Scientist: A lone phenylalanine sits among the leucines and valines of this site, on a bacterial BlaI family transcriptional regulator.

The target sequence is: MRNPITSLGGTEMEILRLVWSLERATAREVHAAMDHQVAYTTVATVIKNLAVKGYLSIERDGATYVYTPARPAEEVRGSLLTSVVDKVFGGSARTLIQTLAGHESLTETEQAEVRRLLDQLGAEPTASDE

The starting minibinder, our first reference, is: SREEAMRLARRFYREMSDMLIDLANSEEVTPEMIARFYRKMAEYREEAQRLPGRVRRLMEILMKLFMFLFEALVEYIEEEAAAQ

This is the structural model for those sequences.
Amino acid sequence: MRNPITSLGGTEMEILRLVWSLERATAREVHAAMDHQVAYTTVATVIKNLAVKGYLSIERDGATYVYTPARPAEEVRGSLLTSVVDKVFGGSARTLIQTLAGHESLTETEQAEVRRLLDQLGAEPTASDE
Amino acid sequence: SREEAMRLARRFYREMSDMLIDLANSEEVTPEMIARFYRKMAEYREEAQRLPGRVRRLMEILMKLFMFLFEALVEYIEEEAAAQ
Repeated sequence: MRNPITSLGGTEMEILRLVWSLERATAREVHAAMDHQVAYTTVATVIKNLAVKGYLSIERDGATYVYTPARPAEEVRGSLLTSVVDKVFGGSARTLIQTLAGHESLTETEQAEVRRLLDQLGAEPTASDE
Repeated sequence: SREEAMRLARRFYREMSDMLIDLANSEEVTPEMIARFYRKMAEYREEAQRLPGRVRRLMEILMKLFMFLFEALVEYIEEEAAAQ
């Protein structure tokens, strides 16, 4: 068993992605969407822990807890991808782009453009973005 | 158009990032995971060919960056497994 590369495991990611897709979900709804691949009690525990970790907000709707995204999906995705880059390249996206530039003969302008694109892609789309 | 290119880039970024994150959470790299990544990359490469030349070049650089990261991650996981 190797050291984890990211802060979220596979089941946590699957549940988190389902809440992003459903936008507003109970643990029952998430469990049903997983086609019973994991026990309900596992889903209920993991989804609550995601809220404790700050990835989800929790509200009461009568007797039931409802979960919504607390952080934009693209922000979380970008953070996890950064963890992968940091672990694999021992540093930064700058190192990754510089290494690619050596292999692909990228101009300084192209390197700057790709950095800006990555920053845009890691940000939450606004209503004006299509 | 630029809007069409941005929509393609965002979909690419989302899907390929998810695949890299899933790979990073895996105990081992399987041939099925490798084949799926290359297949999706080829699909996006085909879609990108419809873009105007300037934005197509930028999309091509983005795709190469993700391919490079994928290959480095595979190597990292395999080296970690061999060290145990």

Colleague: That is the target's Phe89, part of a hydrophobic surface bordered by charged residues. Every structure and outcome here reflects a model's prediction of the interface, with nothing measured in a lab.

Scientist: Take M6S+I61W. The binder's Met6 touches target Leu117, Gln120 and Leu121, and its Ile61 meets target Leu106, Glu110 and Val114.

Colleague: That variant ranks lower. Ser6 makes no lasting contact, while Trp61 reaches toward target Leu100, Ala101 and Glu104. Lost hydrophobic contact or the bulky ring could be responsible.

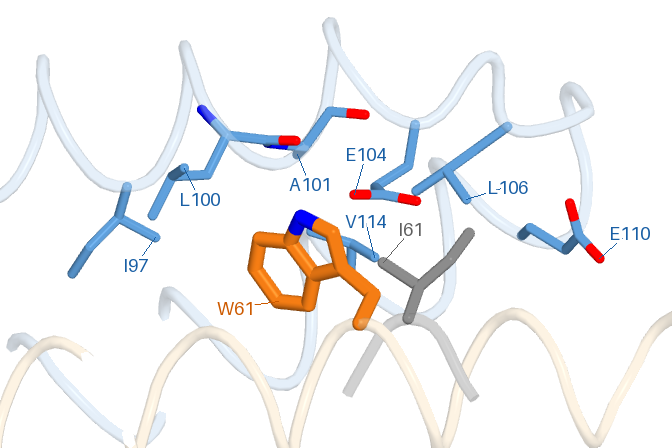
I61W near target Leu100, Glu104 and Val114, with the old side chain gray, the new one orange and target residues blue. Dashes in these pictures mark polar contacts in a single prediction; some don't hold up in repeat predictions, and the text doesn't count them.

Scientist: What about M67E+F68L? Binder Met67 has no regular partner, and Phe68 lies against target Phe89, Leu96 and Thr99.

Colleague: The pair is predicted to strengthen binding and becomes the reference. Glu67 stays off the target, and Leu68 meets target Leu100. Leucine may fit better, or glutamate may suit an exposed position; the effects aren't separated.

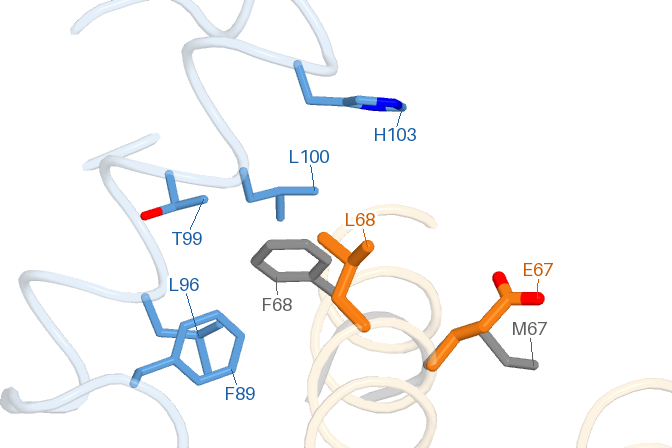
F68L and M67E, with target Phe89, Leu96, Thr99 and Leu100.

Scientist: And R10V+R57K? Binder Arg10 hydrogen-bonds to the backbone of target Gln120 and touches Leu121 and Pro125. Binder Arg57 forms a salt bridge with target Glu110.

Colleague: It ranks much lower. Lys57 keeps the bridge, but Val10 loses hold of the target. That suggests arginine's reach matters at position 10, though both edits may contribute.

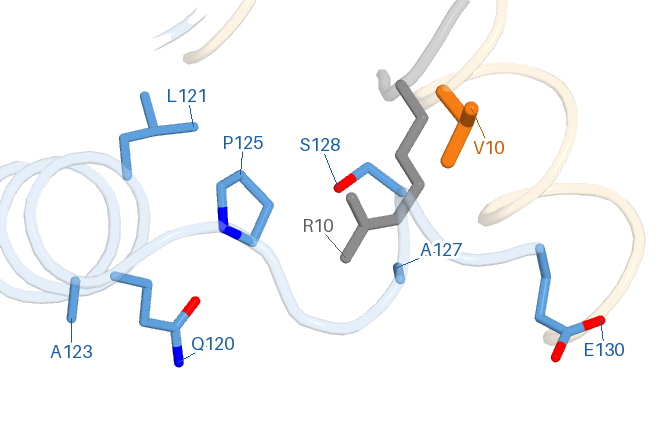
R10V beside target Gln120, Leu121 and Pro125.

Scientist: In L20R+R54L, binder Leu20 starts against target Leu81, and Arg54 pairs with target Glu113.

Colleague: By the model, this one is far less likely to bind. It has no reliable placement, so its contacts are unknown. Putting charge against a hydrophobic surface and removing a salt bridge are both plausible costs.

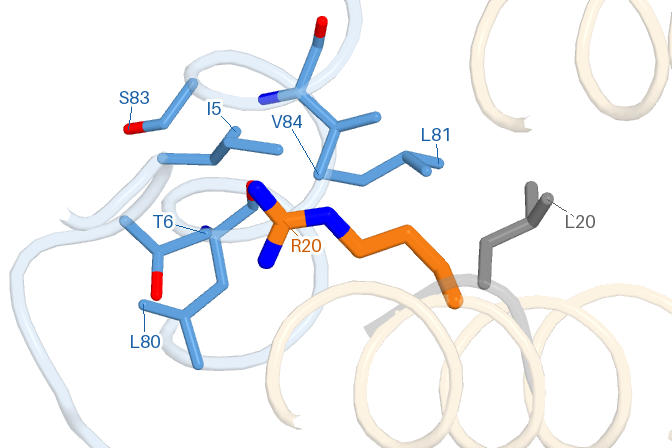
L20R overlaid on the reference pose, near target Leu80, Leu81 and Val84.

Scientist: How does Q49R fare? Gln49, in the binder's second helix, has no persistent target contact.

Colleague: The ranking is essentially unchanged, so the reference stays. Arginine finds no partner either, presumably being too far away.

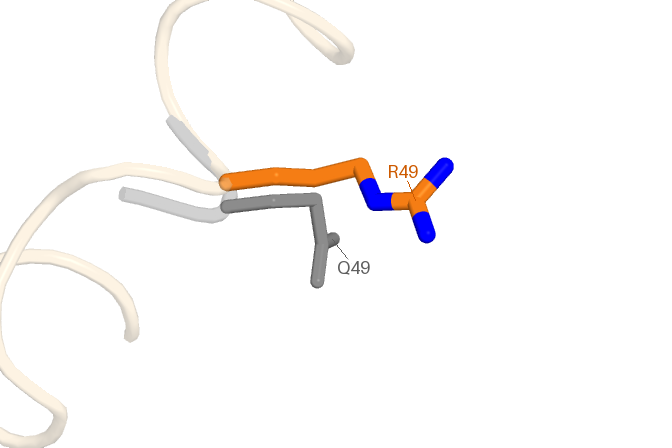
Q49R, with no target residue near enough to draw.

Scientist: Then S26A, in a binder loop, where the serine's backbone hydrogen-bonds to target Arg2?

Colleague: It ranks about level and isn't kept. Alanine makes the same backbone bond, so the hydroxyl appears dispensable.

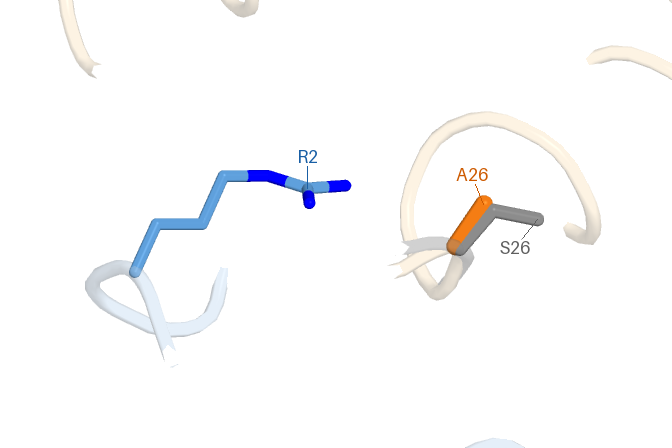
S26A next to target Arg2.

Scientist: Consider R14Y+I77Y. Binder Arg14 bridges to target Glu74 while lying near the like-charged Arg77. Binder Ile77 touches target Arg2.

Colleague: These edits are predicted to weaken binding greatly. Tyr14 still touches both target residues without the salt bridge, and Tyr77 hydrogen-bonds to target Arg2. Perhaps the bridge outweighs the repulsion, or either ring fits poorly.

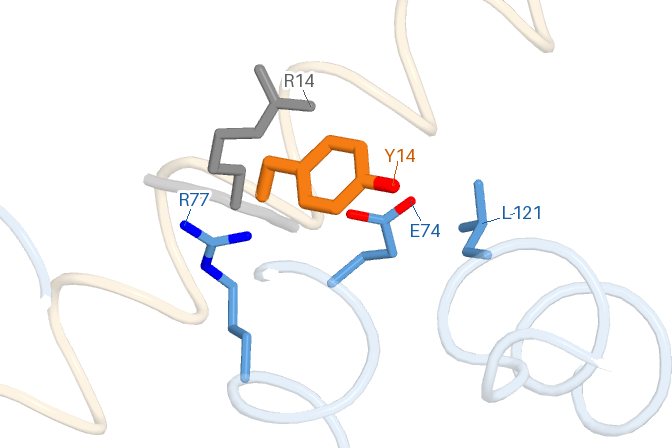
R14Y with target Glu74 and Arg77.

Scientist: What of L23Q+R57A? Binder Leu23 only grazes target Arg2, and Arg57 has its bridge to target Glu110.

Colleague: The variant ranks lower. Gln23 remains marginal, and Ala57 has no stable contact. The missing charge pair is a likely cost, although glutamine could also disturb the binder's own packing.

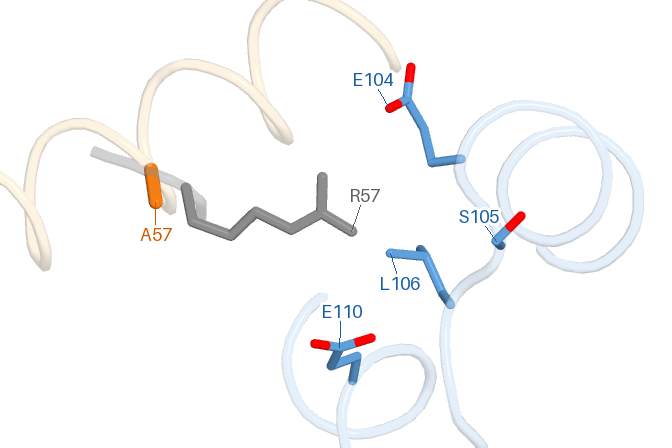
R57A near target Glu104 and Glu110.

Scientist: Now Y13I+L73I. Binder Tyr13 spans target Leu81, Leu121 and Gly122, while Leu73 rests on target Val84 and Val88.

Colleague: That ranks far lower. Ile13 hardly reaches target Leu121, and Ile73 keeps only target Val84. Both remain hydrophobic, so reach and shape are probably what is missing.

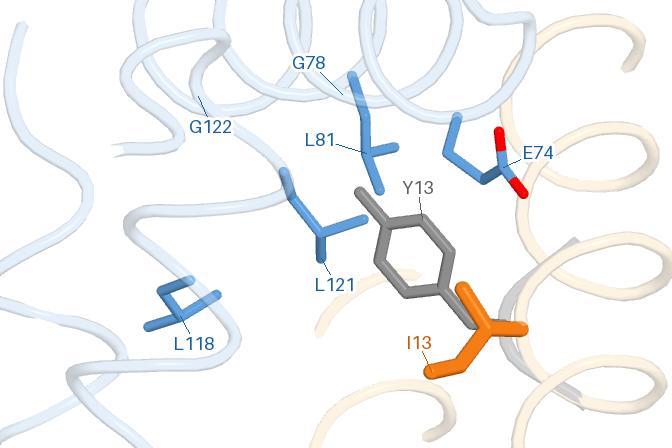
Y13I among target Leu81, Leu121 and Gly122.

Scientist: And Y13E+S26A, replacing that same tyrosine and the serine whose backbone bonds to target Arg2?

Colleague: The model makes it less likely to bind. Glu13 retains only target Leu121, and the backbone bond survives. Since S26A alone is neutral, the tyrosine's loss is the likely cause: neither replacement covers the surface its ring does.

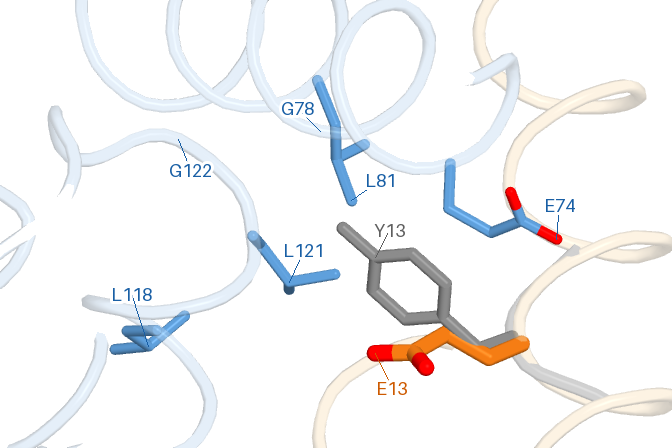
Y13E among target Leu81, Leu121 and Gly122.

Scientist: What does E80R do? Glu80, late in the binder's third helix, touches target Arg2.

Colleague: It ranks lower. Arg80 leaves that partner and just skims target Asn3 and Ile5. A positive charge probably suits the target arginine's neighborhood less than a negative one.

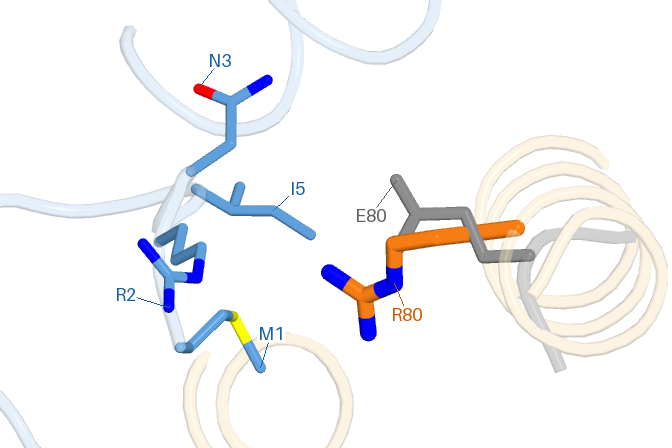
E80R near target Arg2, Asn3 and Ile5.

Scientist: Take D18T+L73I. Binder Asp18 forms salt bridges with target Arg17 and Arg77, and Leu73 contacts target Val84 and Val88.

Colleague: Predicted binding weakens. Thr18 offers only a hydrogen bond to target Arg77, and Ile73 again loses target Val88. A neutral side chain can't balance those arginines, though either edit could explain the drop.

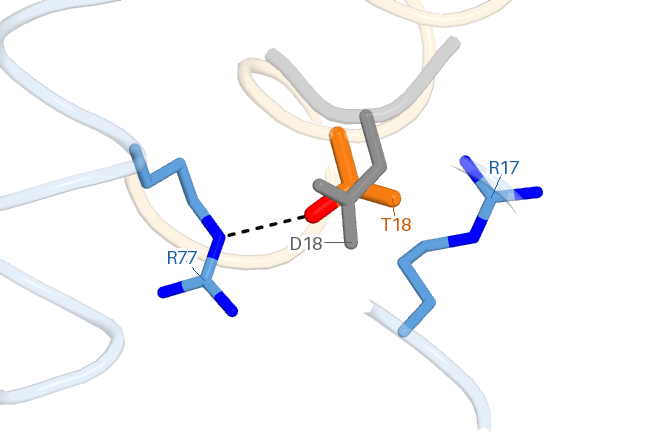
D18T with target Arg17 and Arg77.

Scientist: How about L58V+Y76L? Binder Leu58 meets target Glu113, and Tyr76 lies across target Ile5, Lys87 and Val88.

Colleague: This pair ranks lower. Val58 keeps its contact, while Leu76 holds only target Lys87. The ring's breadth may be what counts, but it isn't varied alone.

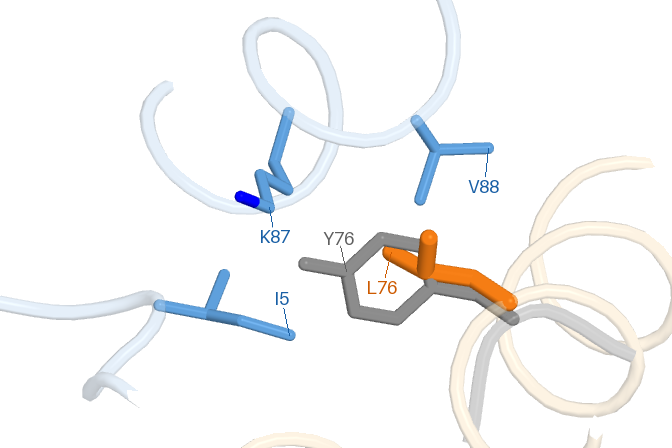
Y76L beside target Ile5, Lys87 and Val88.

Scientist: And I61L+L65A? Binder Ile61 now touches target Leu100, Leu106, Glu110 and Val114, and Leu65 sits against target Leu96 and Leu100.

Colleague: By the model it is more likely to bind, and it becomes the reference. Leu61 trades target Leu100 for Glu104, while Ala65 only brushes its old partners. The contacts don't explain the gain; less bulk might let the helix settle better.

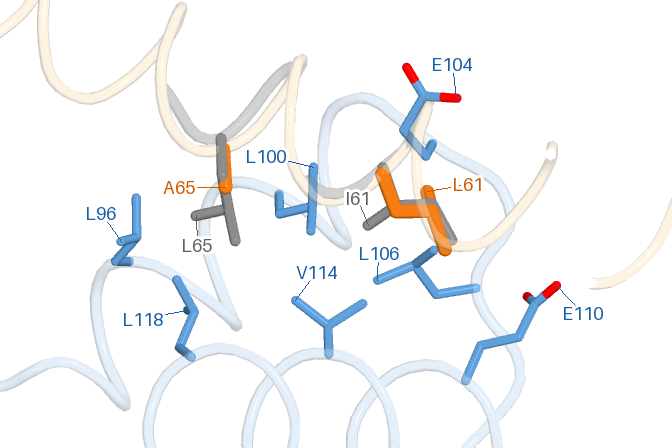
I61L and L65A, with target Leu96, Leu100, Glu104 and Val114.

Scientist: What about L69I? Binder Leu69 touches target Leu81, Val85 and Phe89.

Colleague: It ranks higher and is carried forward as the reference. Ile69 keeps target Val85 and exchanges the others for Leu96. The side chains are the same size, so branching near the backbone probably fits this spot better.

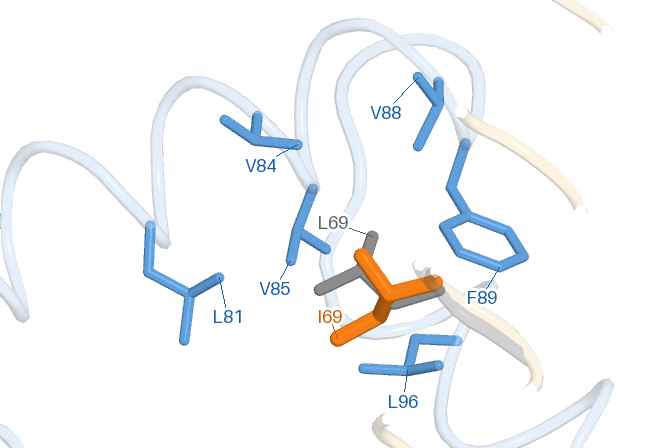
L69I among target Leu81, Val85, Phe89 and Leu96.

Scientist: Consider R57A+A65R. Binder Arg57 now bridges to target Glu104 and Glu110 and hydrogen-bonds to the backbone of Ser105. Binder Ala65 lightly touches target Leu96 and Leu100.

Colleague: Binding is predicted to weaken sharply. Ala57 merely grazes target Leu106, and Arg65 presses against target Leu100 and Leu118. Losing salt bridges and placing a charge among leucines probably both hurt.

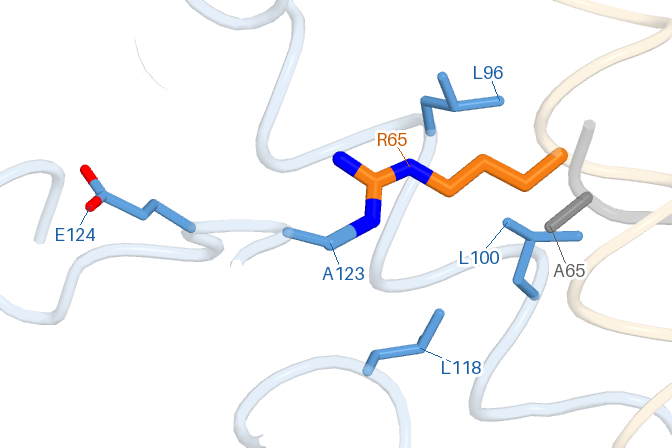
A65R near target Leu96, Leu100 and Leu118.

Scientist: And E27D+F66L? Binder Glu27, in the loop, skims target Met1 and Arg2, while Phe66 rests against target Leu81.

Colleague: It ranks lower. Asp27 stays peripheral, and Leu66 makes only faint contact with target Leu81 and Leu118. The smaller side chain may leave a gap, though the loop edit can't be excluded.

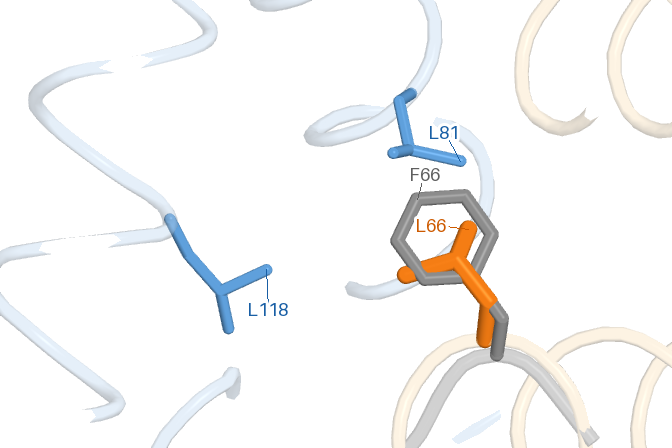
F66L with target Leu81 and Leu118.

Scientist: Which design comes out best overall?

Colleague: The one carrying I61L+L65A+M67E+F68L+L69I. It ranks far higher than the start, and the model is confident in its interface.

Its sequence is: SREEAMRLARRFYREMSDMLIDLANSEEVTPEMIARFYRKMAEYREEAQRLPGRVRRLMELLMKAFELIFEALVEYIEEEAAAQ

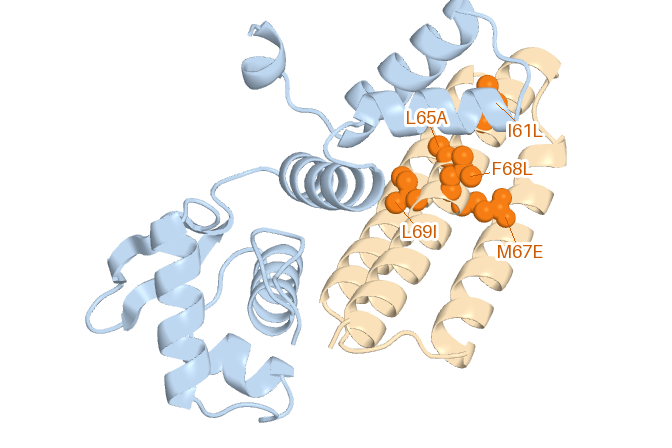
The final complex, with the target pale blue, the binder pale orange and changed side chains as orange spheres.

Scientist: So what does this target want from a binder?

Colleague: The predictions favor a hydrophobic face built from the first and third helices. Facing target Leu96 through Val114, they prefer modest aliphatic side chains: Leu61, Ala65, Leu68 and Ile69, with only the last gain isolated. Elsewhere they favor broad rings, with binder Tyr13 and Phe66 at target Leu81 and Tyr76 over target Val88. Binder Leu20 and Leu73 complete that face, while Met6 and the long Arg10 cover target Leu117 and Leu121.

Around the rim, they favor complementary charge. Binder Arg14, Arg54 and Arg57 face target glutamates, and binder Asp18 and Glu80 face target arginines. Positions 26 and 49 tolerate the edits tried. Though much of the evidence comes from paired edits, the predictions argue against shrinking those rings, removing salt bridges, reversing the charge at position 80, or putting charges among the target's leucines.